Biochemist: Which surface of the target, the alphaproteobacterial Protein required for attachment to host cells, does this 78-residue minibinder cover?

Structural biologist: A patch of helices with neighbouring strands and loops. The structures and binding outcomes here are all computed, not measured.

Biochemist: The target sequence is MLFLTTGTWVVVADGAKALLLENTGTAEAPQLRVVEKMAIDNPPTREQGTDQPGRMDGPGPAPRSAMEQTDFHRLAEEGFARDLAADLGARLEAGEMKRLVLAAPPQMLGSLRAAMGPALAGAVVAELPKTLTGHPTSEIARIVADHLAGMPA

The starting binder is MRRRERERLTYEENLEFLRERAPEFAQRVKAPIRWIFEGPGEGGVTREEFRKAIEVNLDNRQDLTKEEYEEYRRALDE

Co-folded model of the target and the binder:
Amino acid sequence: MLFLTTGTWVVVADGAKALLLENTGTAEAPQLRVVEKMAIDNPPTREQGTDQPGRMDGPGPAPRSAMEQTDFHRLAEEGFARDLAADLGARLEAGEMKRLVLAAPPQMLGSLRAAMGPALAGAVVAELPKTLTGHPTSEIARIVADHLAGMPA
Amino acid sequence: MRRRERERLTYEENLEFLRERAPEFAQRVKAPIRWIFEGPGEGGVTREEFRKAIEVNLDNRQDLTKEEYEEYRRALDE
């Protein structure tokens, strides 16, 4: 059983932005302070489904820049994950952050795992495979606290 | 021929190292250790990398008595 204790950080991210939050409250009444916001410009990848109705009736799939746009979008997300992991690693080494919970979509969690050094990975208390970057901090606190209270069930 | 302290060791090899030195602590960190090996340590980690990660966990936990912390710290330093 885990708790969102005082001083535990909550890092919420998606492929383009992150909120670095710290619990300045207690485990029973968490209050997340915004330490930093990080973001990059990562335009959405255009998709084209072959099974969907549309105006494309050509004799076969015509290659477009979709593969190049997908590669660029994925590379930007991987670069963002490396920058975020480096920032968090530096804060851990400096003693500013000691423990963290990560909340991000599964692909971003994978990118973060690949970018973390072992020390930073050791500081990860838990992960939530959820996109919470659009939530108010009070809801993020509640969602994370509820998740931690259920571990390890 | 020149494989030294940089040899990557598996989850089980590193966990056994910890069990031999601090068996109660090894039980308390199974979940965090799993996260390490599902990320940067998928192909294994060196003993130095493992020790550093466990030291971060040990130094930042809030569920240990002072006596437990000193015991586990000594065990890791050996």

The first substitution in the binder is Asn60Tyr, in helix 4. The start has no reliable placement, so Asn60 has no assignable partners. Does this strengthen binding?

Structural biologist: No, predicted binding gets weaker. The placement stays uncertain, so contacts offer no explanation.

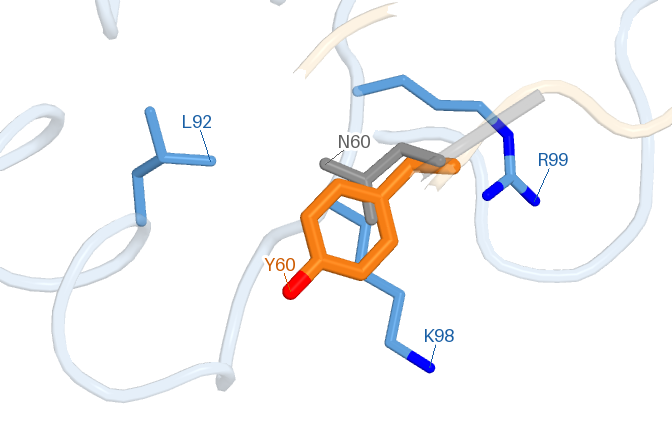
Asn60Tyr near target Leu92, Lys98 and Arg99, with the old side chain gray, the new one orange and target residues blue. In every panel, a dashed line is a polar contact in that particular model; some don't hold up in repeat predictions, and the text doesn't count them.

Biochemist: What is expected of Val56Glu, in the same helix, also without known partners?

Structural biologist: Likely impaired relative to the start, and still not reliably docked.

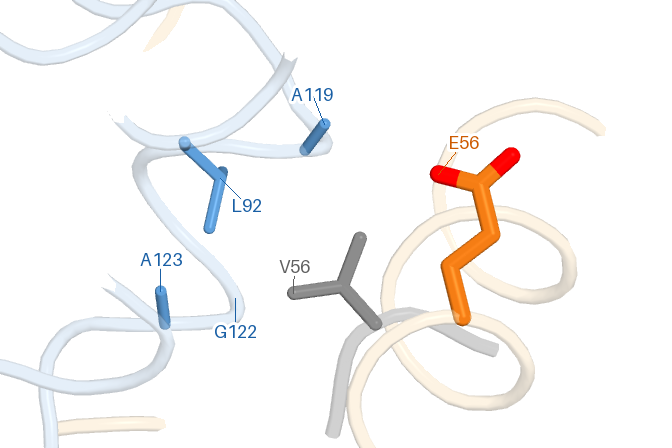
Val56Glu near target Leu92, Ala119, Gly122 and Ala123.

Biochemist: What happens to affinity with Asn60Glu?

Structural biologist: Predicted affinity falls. Again there is no trustworthy pose to interpret.

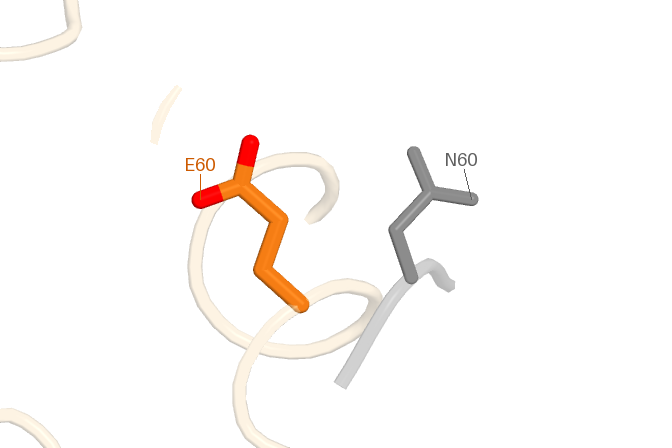
Asn60Glu, with the old binder overlaid on the new pose and no target residue close enough to draw.

Biochemist: Does Val56Ile help, hurt or do neither?

Structural biologist: It helps greatly in the prediction and becomes the current lead. The binder now docks convincingly, with Ile56 against target Ala119, Gly122 and Ala123. Those small residues probably offer a shallow nonpolar surface that isoleucine fills better than the shorter valine and that suits charged glutamate poorly.

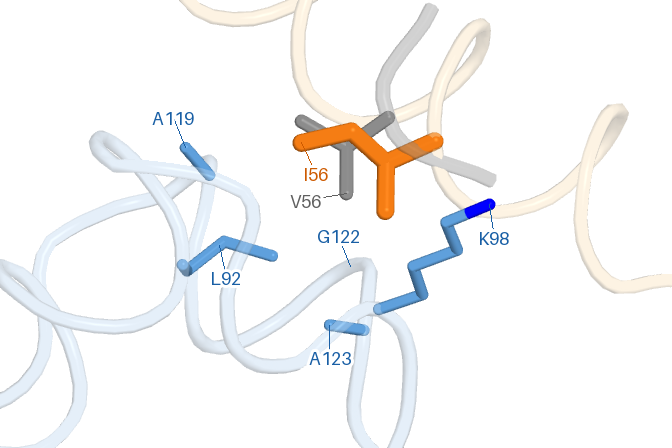
Val56Ile near target Ala119, Gly122 and Ala123.

Biochemist: Loop residue Gln62 lies against target Leu2 and Phe3, hydrogen-bonding to the Phe3 backbone. Your verdict on Gln62Arg?

Structural biologist: Predicted to be very detrimental. The docking becomes uncertain, perhaps because the longer, charged arginine cannot reproduce glutamine's fit and hydrogen bond.

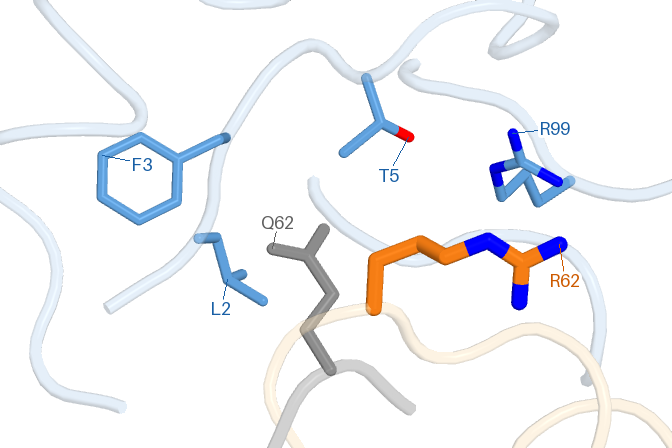
Gln62Arg near target Leu2, Phe3, Thr5 and Arg99.

Biochemist: Does Arg61Leu with Gln62Glu strengthen the hold? Arg61 only grazes target Ala153, and Gln62 has that backbone bond.

Structural biologist: No, modelled binding gets much weaker, with no dependable pose. Glutamate lacks glutamine's hydrogen-bond donor, which may matter, but either substitution could be responsible.

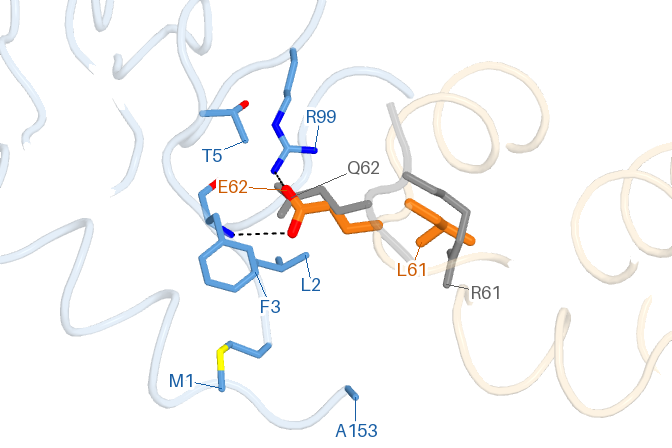
Arg61Leu and Gln62Glu near target Leu2, Phe3 and Ala153.

Biochemist: How should Pro40Tyr with Val45Tyr compare with the current lead? In the loop, Pro40 brushes target Arg113, Ala114 and Met116, while Val45 rests on target Pro118.

Structural biologist: Likely comparable, so neither is kept. Tyr40 finds no stable partner, and Tyr45 stays on Pro118. Binder Ile36 gains target Gly122, but binder Lys52 loses its salt bridge to target Glu93, and Asn60 its hydrogen bond to target Arg99. Gains and losses may cancel.

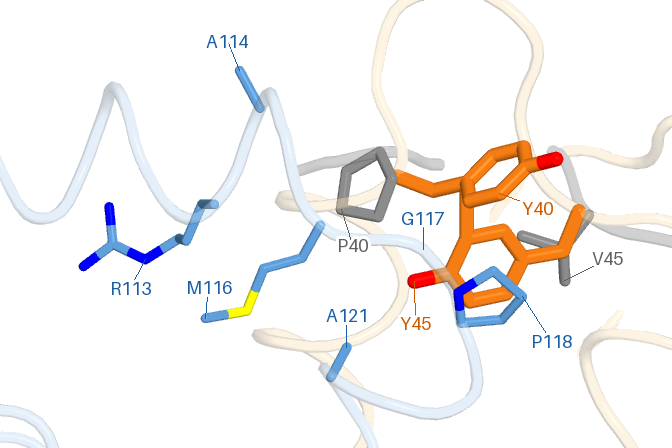
Pro40Tyr and Val45Tyr near target Arg113, Met116 and Pro118.

Biochemist: Ile56 covers target Ala119, Gly122 and Ala123. What does Ile56Tyr do to affinity?

Structural biologist: Predicted affinity falls sharply, and the pose becomes unreliable. The ring is probably too bulky for a spot that suits isoleucine.

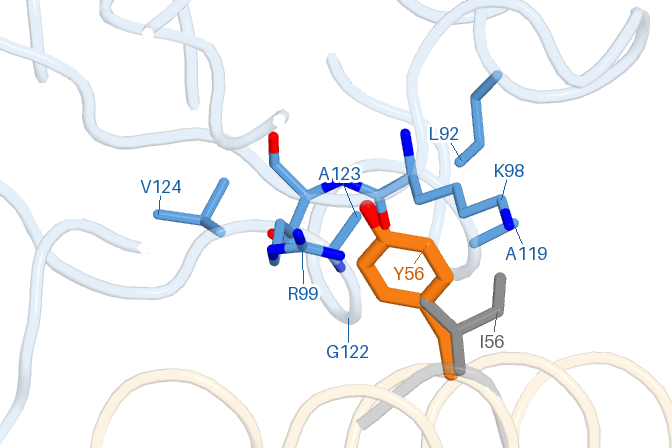
Ile56Tyr, overlaid on the earlier pose, near target Ala119, Gly122 and Ala123.

Biochemist: Loop residue Gly39 skims target Arg113 and Ala114. How do you rate Gly39His?

Structural biologist: Neutral in the model. His39 makes no lasting contact, so it probably contributes little. Binder Asn57 picks up target Gly122, while Asn60's bond to target Arg99 goes.

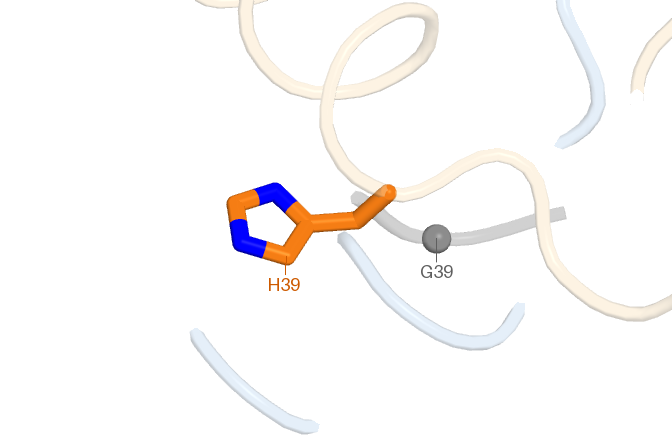
Gly39His, with the old binder overlaid on the new pose and no target residue close enough to draw.

Biochemist: Loop residue Asp63 sits against target Ala153. The verdict on Asp63Ala?

Structural biologist: Strongly detrimental, as computed, with no credible docking. The Ala153 contact hardly explains so much; aspartate may also shape the binder's loop.

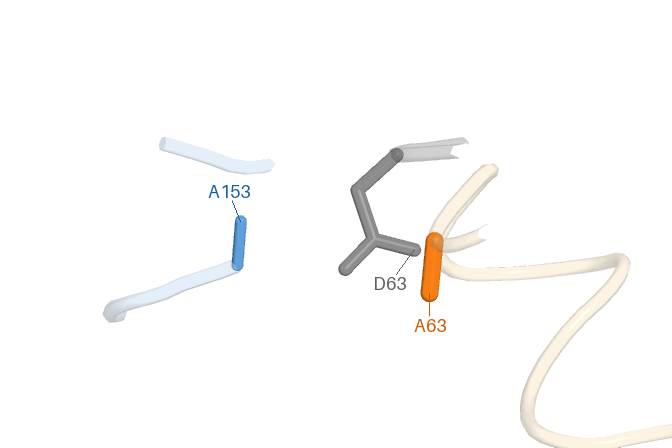
Asp63Ala, overlaid on the earlier pose, near target Ala153.

Biochemist: Does Pro40Trp with Ala53Trp tighten binding? Pro40 lightly meets target Arg113, Ala114 and Met116, and Ala53, in helix 4, lies on target Pro118.

Structural biologist: No, predicted binding weakens. Both tryptophans meet target Pro118 and Ala121, Trp40 hydrogen-bonds to the target's Met116 backbone, and Trp53 reaches target Gly122. However, binder Lys52 and Asn60 lose their links to target Glu93 and Arg99. The combined bulk may shift the binder.

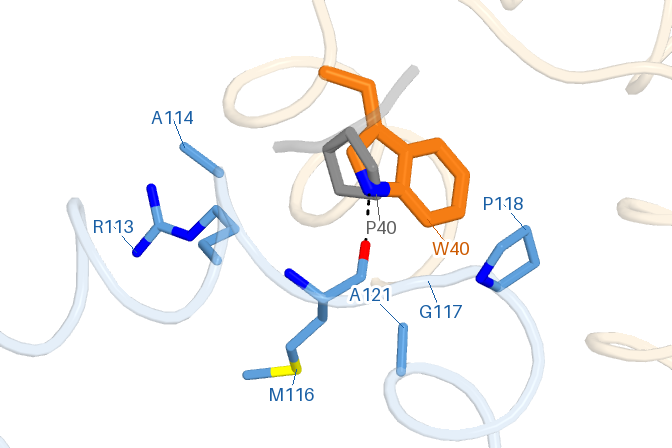
Pro40Trp near target Met116, Pro118 and Ala121.

Biochemist: What do you expect from Pro40Asn with Asn60Leu? Pro40 has those light contacts, while Asn60 leans on target Arg99 and hydrogen-bonds to it and to the target's Lys98 backbone.

Structural biologist: Likely much impaired, with the placement in doubt. Leucine's side chain cannot hydrogen-bond, a plausible cause, though Pro40Asn may contribute.

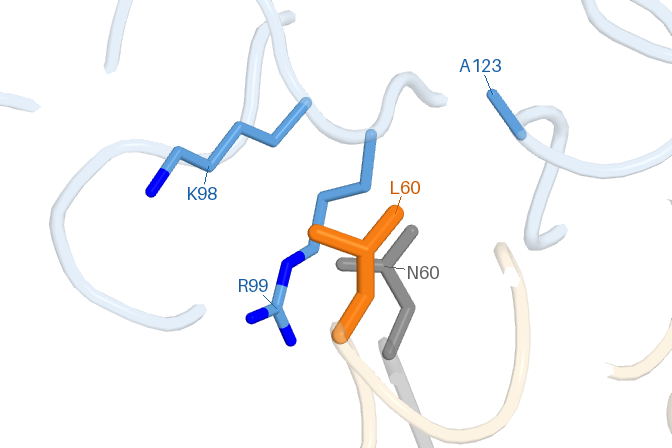
Asn60Leu near target Lys98, Arg99 and Ala123.

Biochemist: Back to Gly39, at the fringe of target Arg113 and Ala114. What happens to affinity with Gly39Glu?

Structural biologist: Predicted affinity holds steady. Glu39 only grazes Arg113, forming no salt bridge, and Asn60's bond to target Arg99 disappears. Position 39 seems peripheral.

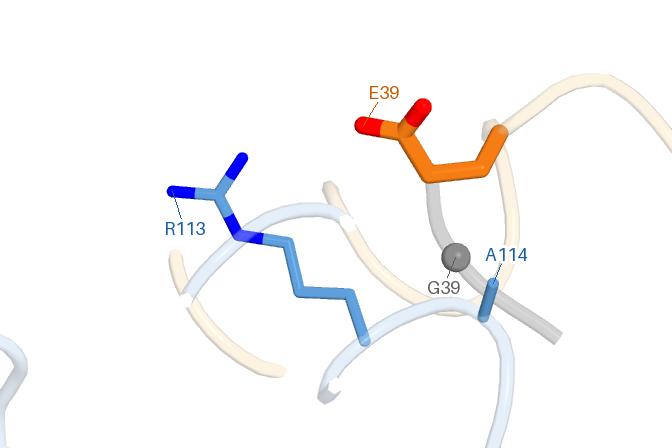
Gly39Glu near target Arg113 and Ala114.

Biochemist: Does Asp63Val, beside target Ala153, help or hurt?

Structural biologist: It is predicted to hurt badly, leaving no settled pose. Both nonpolar replacements fare poorly, suggesting that aspartate's polarity or charge matters.

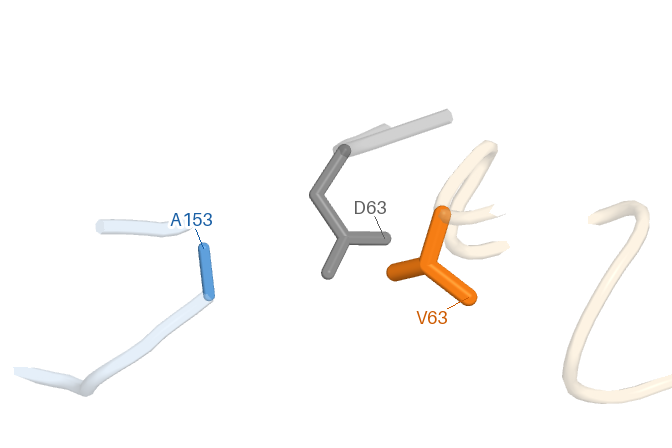
Asp63Val near target Ala153.

Biochemist: Trp35, in helix 3, makes only glancing contact with target Arg113. Your verdict on Trp35Arg?

Structural biologist: Highly beneficial in the prediction, giving a new current lead. Arg35 lies along target Met116, Ala121 and Val124, hydrogen-bonds to the backbones of the last two, and forms a salt bridge with target Glu127. Binder Pro40 also gains target Ala115. Arginine's flexible stem and positive tip probably satisfy backbone carbonyls and an acid that tryptophan left unused.

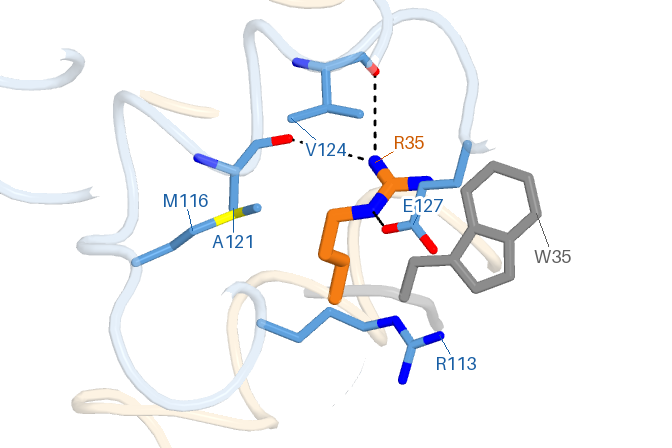
Trp35Arg near target Arg113, Met116, Ala121, Val124 and Glu127.

Biochemist: Does Tyr11Arg in helix 2, together with Pro32Val in helix 3, strengthen binding? Neither old residue consistently touches the target.

Structural biologist: Yes, modelled binding strengthens, and both join the current lead. Arg11 has no steady partner, and Val32 just brushes target Ala121 and Gly122. Replacing proline might stabilize helix 3, but the contacts explain little, and neither substitution can be credited alone.

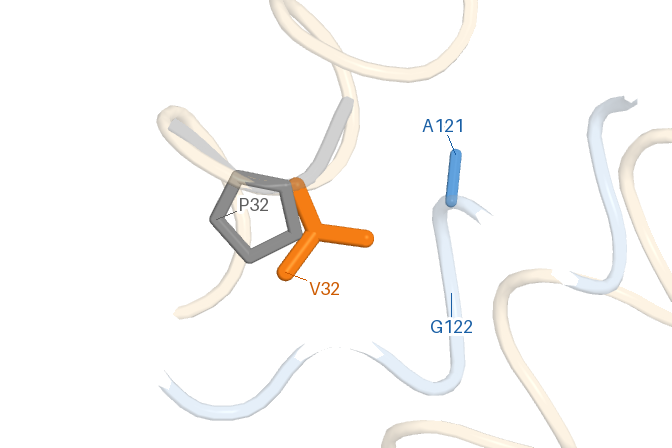
Pro32Val near target Ala121 and Gly122.

Biochemist: How is Gln62Trp expected to compare? Gln62 still meets target Leu2 and Phe3, with its backbone bond.

Structural biologist: Likely far worse. Trp62 covers target Met1, Leu2 and Phe3 but loses the hydrogen bond. Binder Asp63 leaves target Ala153, although Asn57 gains a bond to the target's Gly122 backbone. Extra nonpolar contact apparently cannot replace glutamine's polar fit.

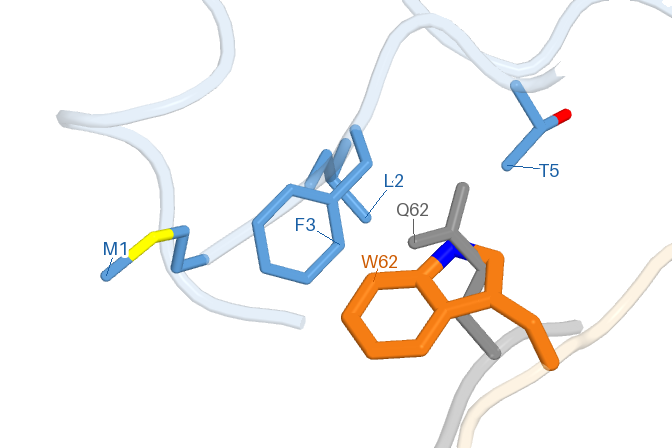
Gln62Trp near target Met1, Leu2 and Phe3.

Biochemist: Glu49, in helix 4, just reaches target Pro118. What does Glu49Arg do to affinity?

Structural biologist: Predicted affinity falls. Arg49 rests more fully on Pro118, and binder Asn57 bonds to the target's Gly122 backbone, but binder Glu38 loses its contact and salt bridge with target Arg113. The charge reversal may disturb that region.

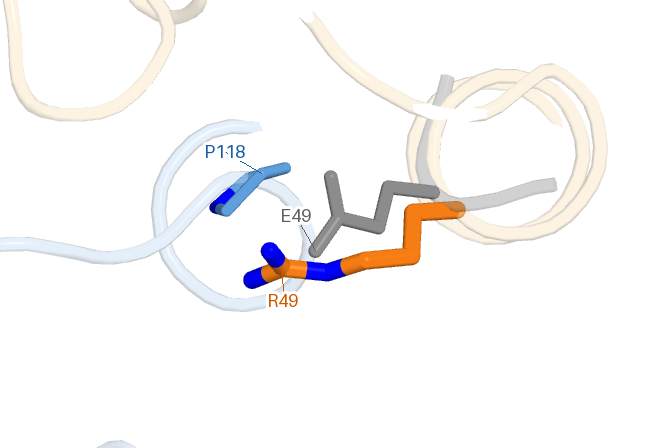
Glu49Arg near target Pro118.

Biochemist: In the current lead, Glu38 in helix 3 has that contact and salt bridge with target Arg113. How do you rate Glu38Ala?

Structural biologist: Predicted to be neutral, so it is not kept. Ala38 scarcely reaches Arg113. The bridge seems dispensable, so its loss alone probably does not explain Glu49Arg.

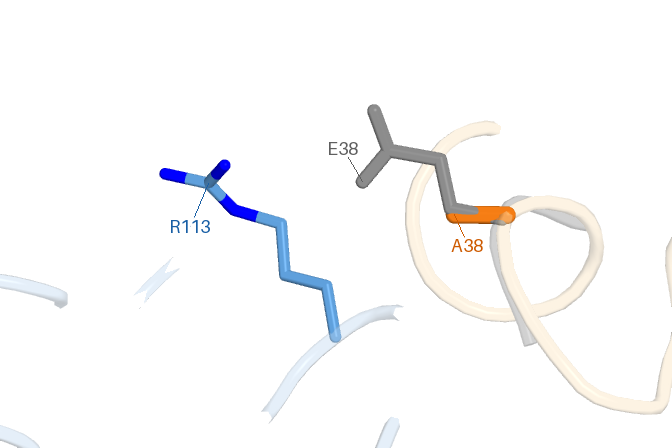
Glu38Ala near target Arg113.

Biochemist: Which design is best overall?

Structural biologist: The one carrying Tyr11Arg, Pro32Val, Trp35Arg and Val56Ile, with a confidently modelled interface and far better predicted binding than the start. Its sequence is MRRRERERLTREENLEFLRERAPEFAQRVKAVIRRIFEGPGEGGVTREEFRKAIEINLDNRQDLTKEEYEEYRRALDE

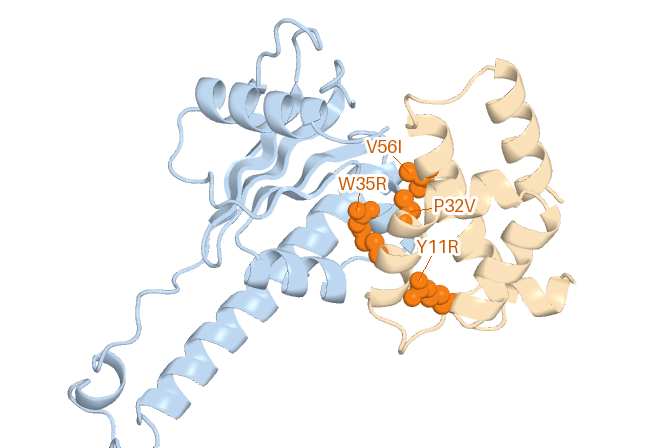
The final complex, with the target pale blue, the binder pale orange and side chains that differ from the start as orange spheres.

Biochemist: So what does this target want from a binder?

Structural biologist: The predictions favor a medium-sized, branched nonpolar residue at binder position 56, isoleucine over target Ala119 and Ala123. They favor arginine at 35, reaching target Glu127 and the backbones of Ala121 and Val124. They also favor keeping the binder's polar loop residues, with Gln62 bonded to the target's Phe3 backbone and Asp63 beside target Ala153. Asn60 seems worth retaining near target Lys98 and Arg99, though its Arg99 bond can lapse without evident cost. Binder Ile36, Val45 and Ala53 give nonpolar cover to target Pro118, while Arg11 and Val32 are supported only as a pair.

Binder positions 38 and 39 look tolerant. The predictions argue against glutamate or tyrosine at 56, replacing Gln62 or Asp63, arginine at 49, and paired tryptophans at 40 and 53. On this surface, well-placed polar groups and a snug fit appear to count for more than added bulk.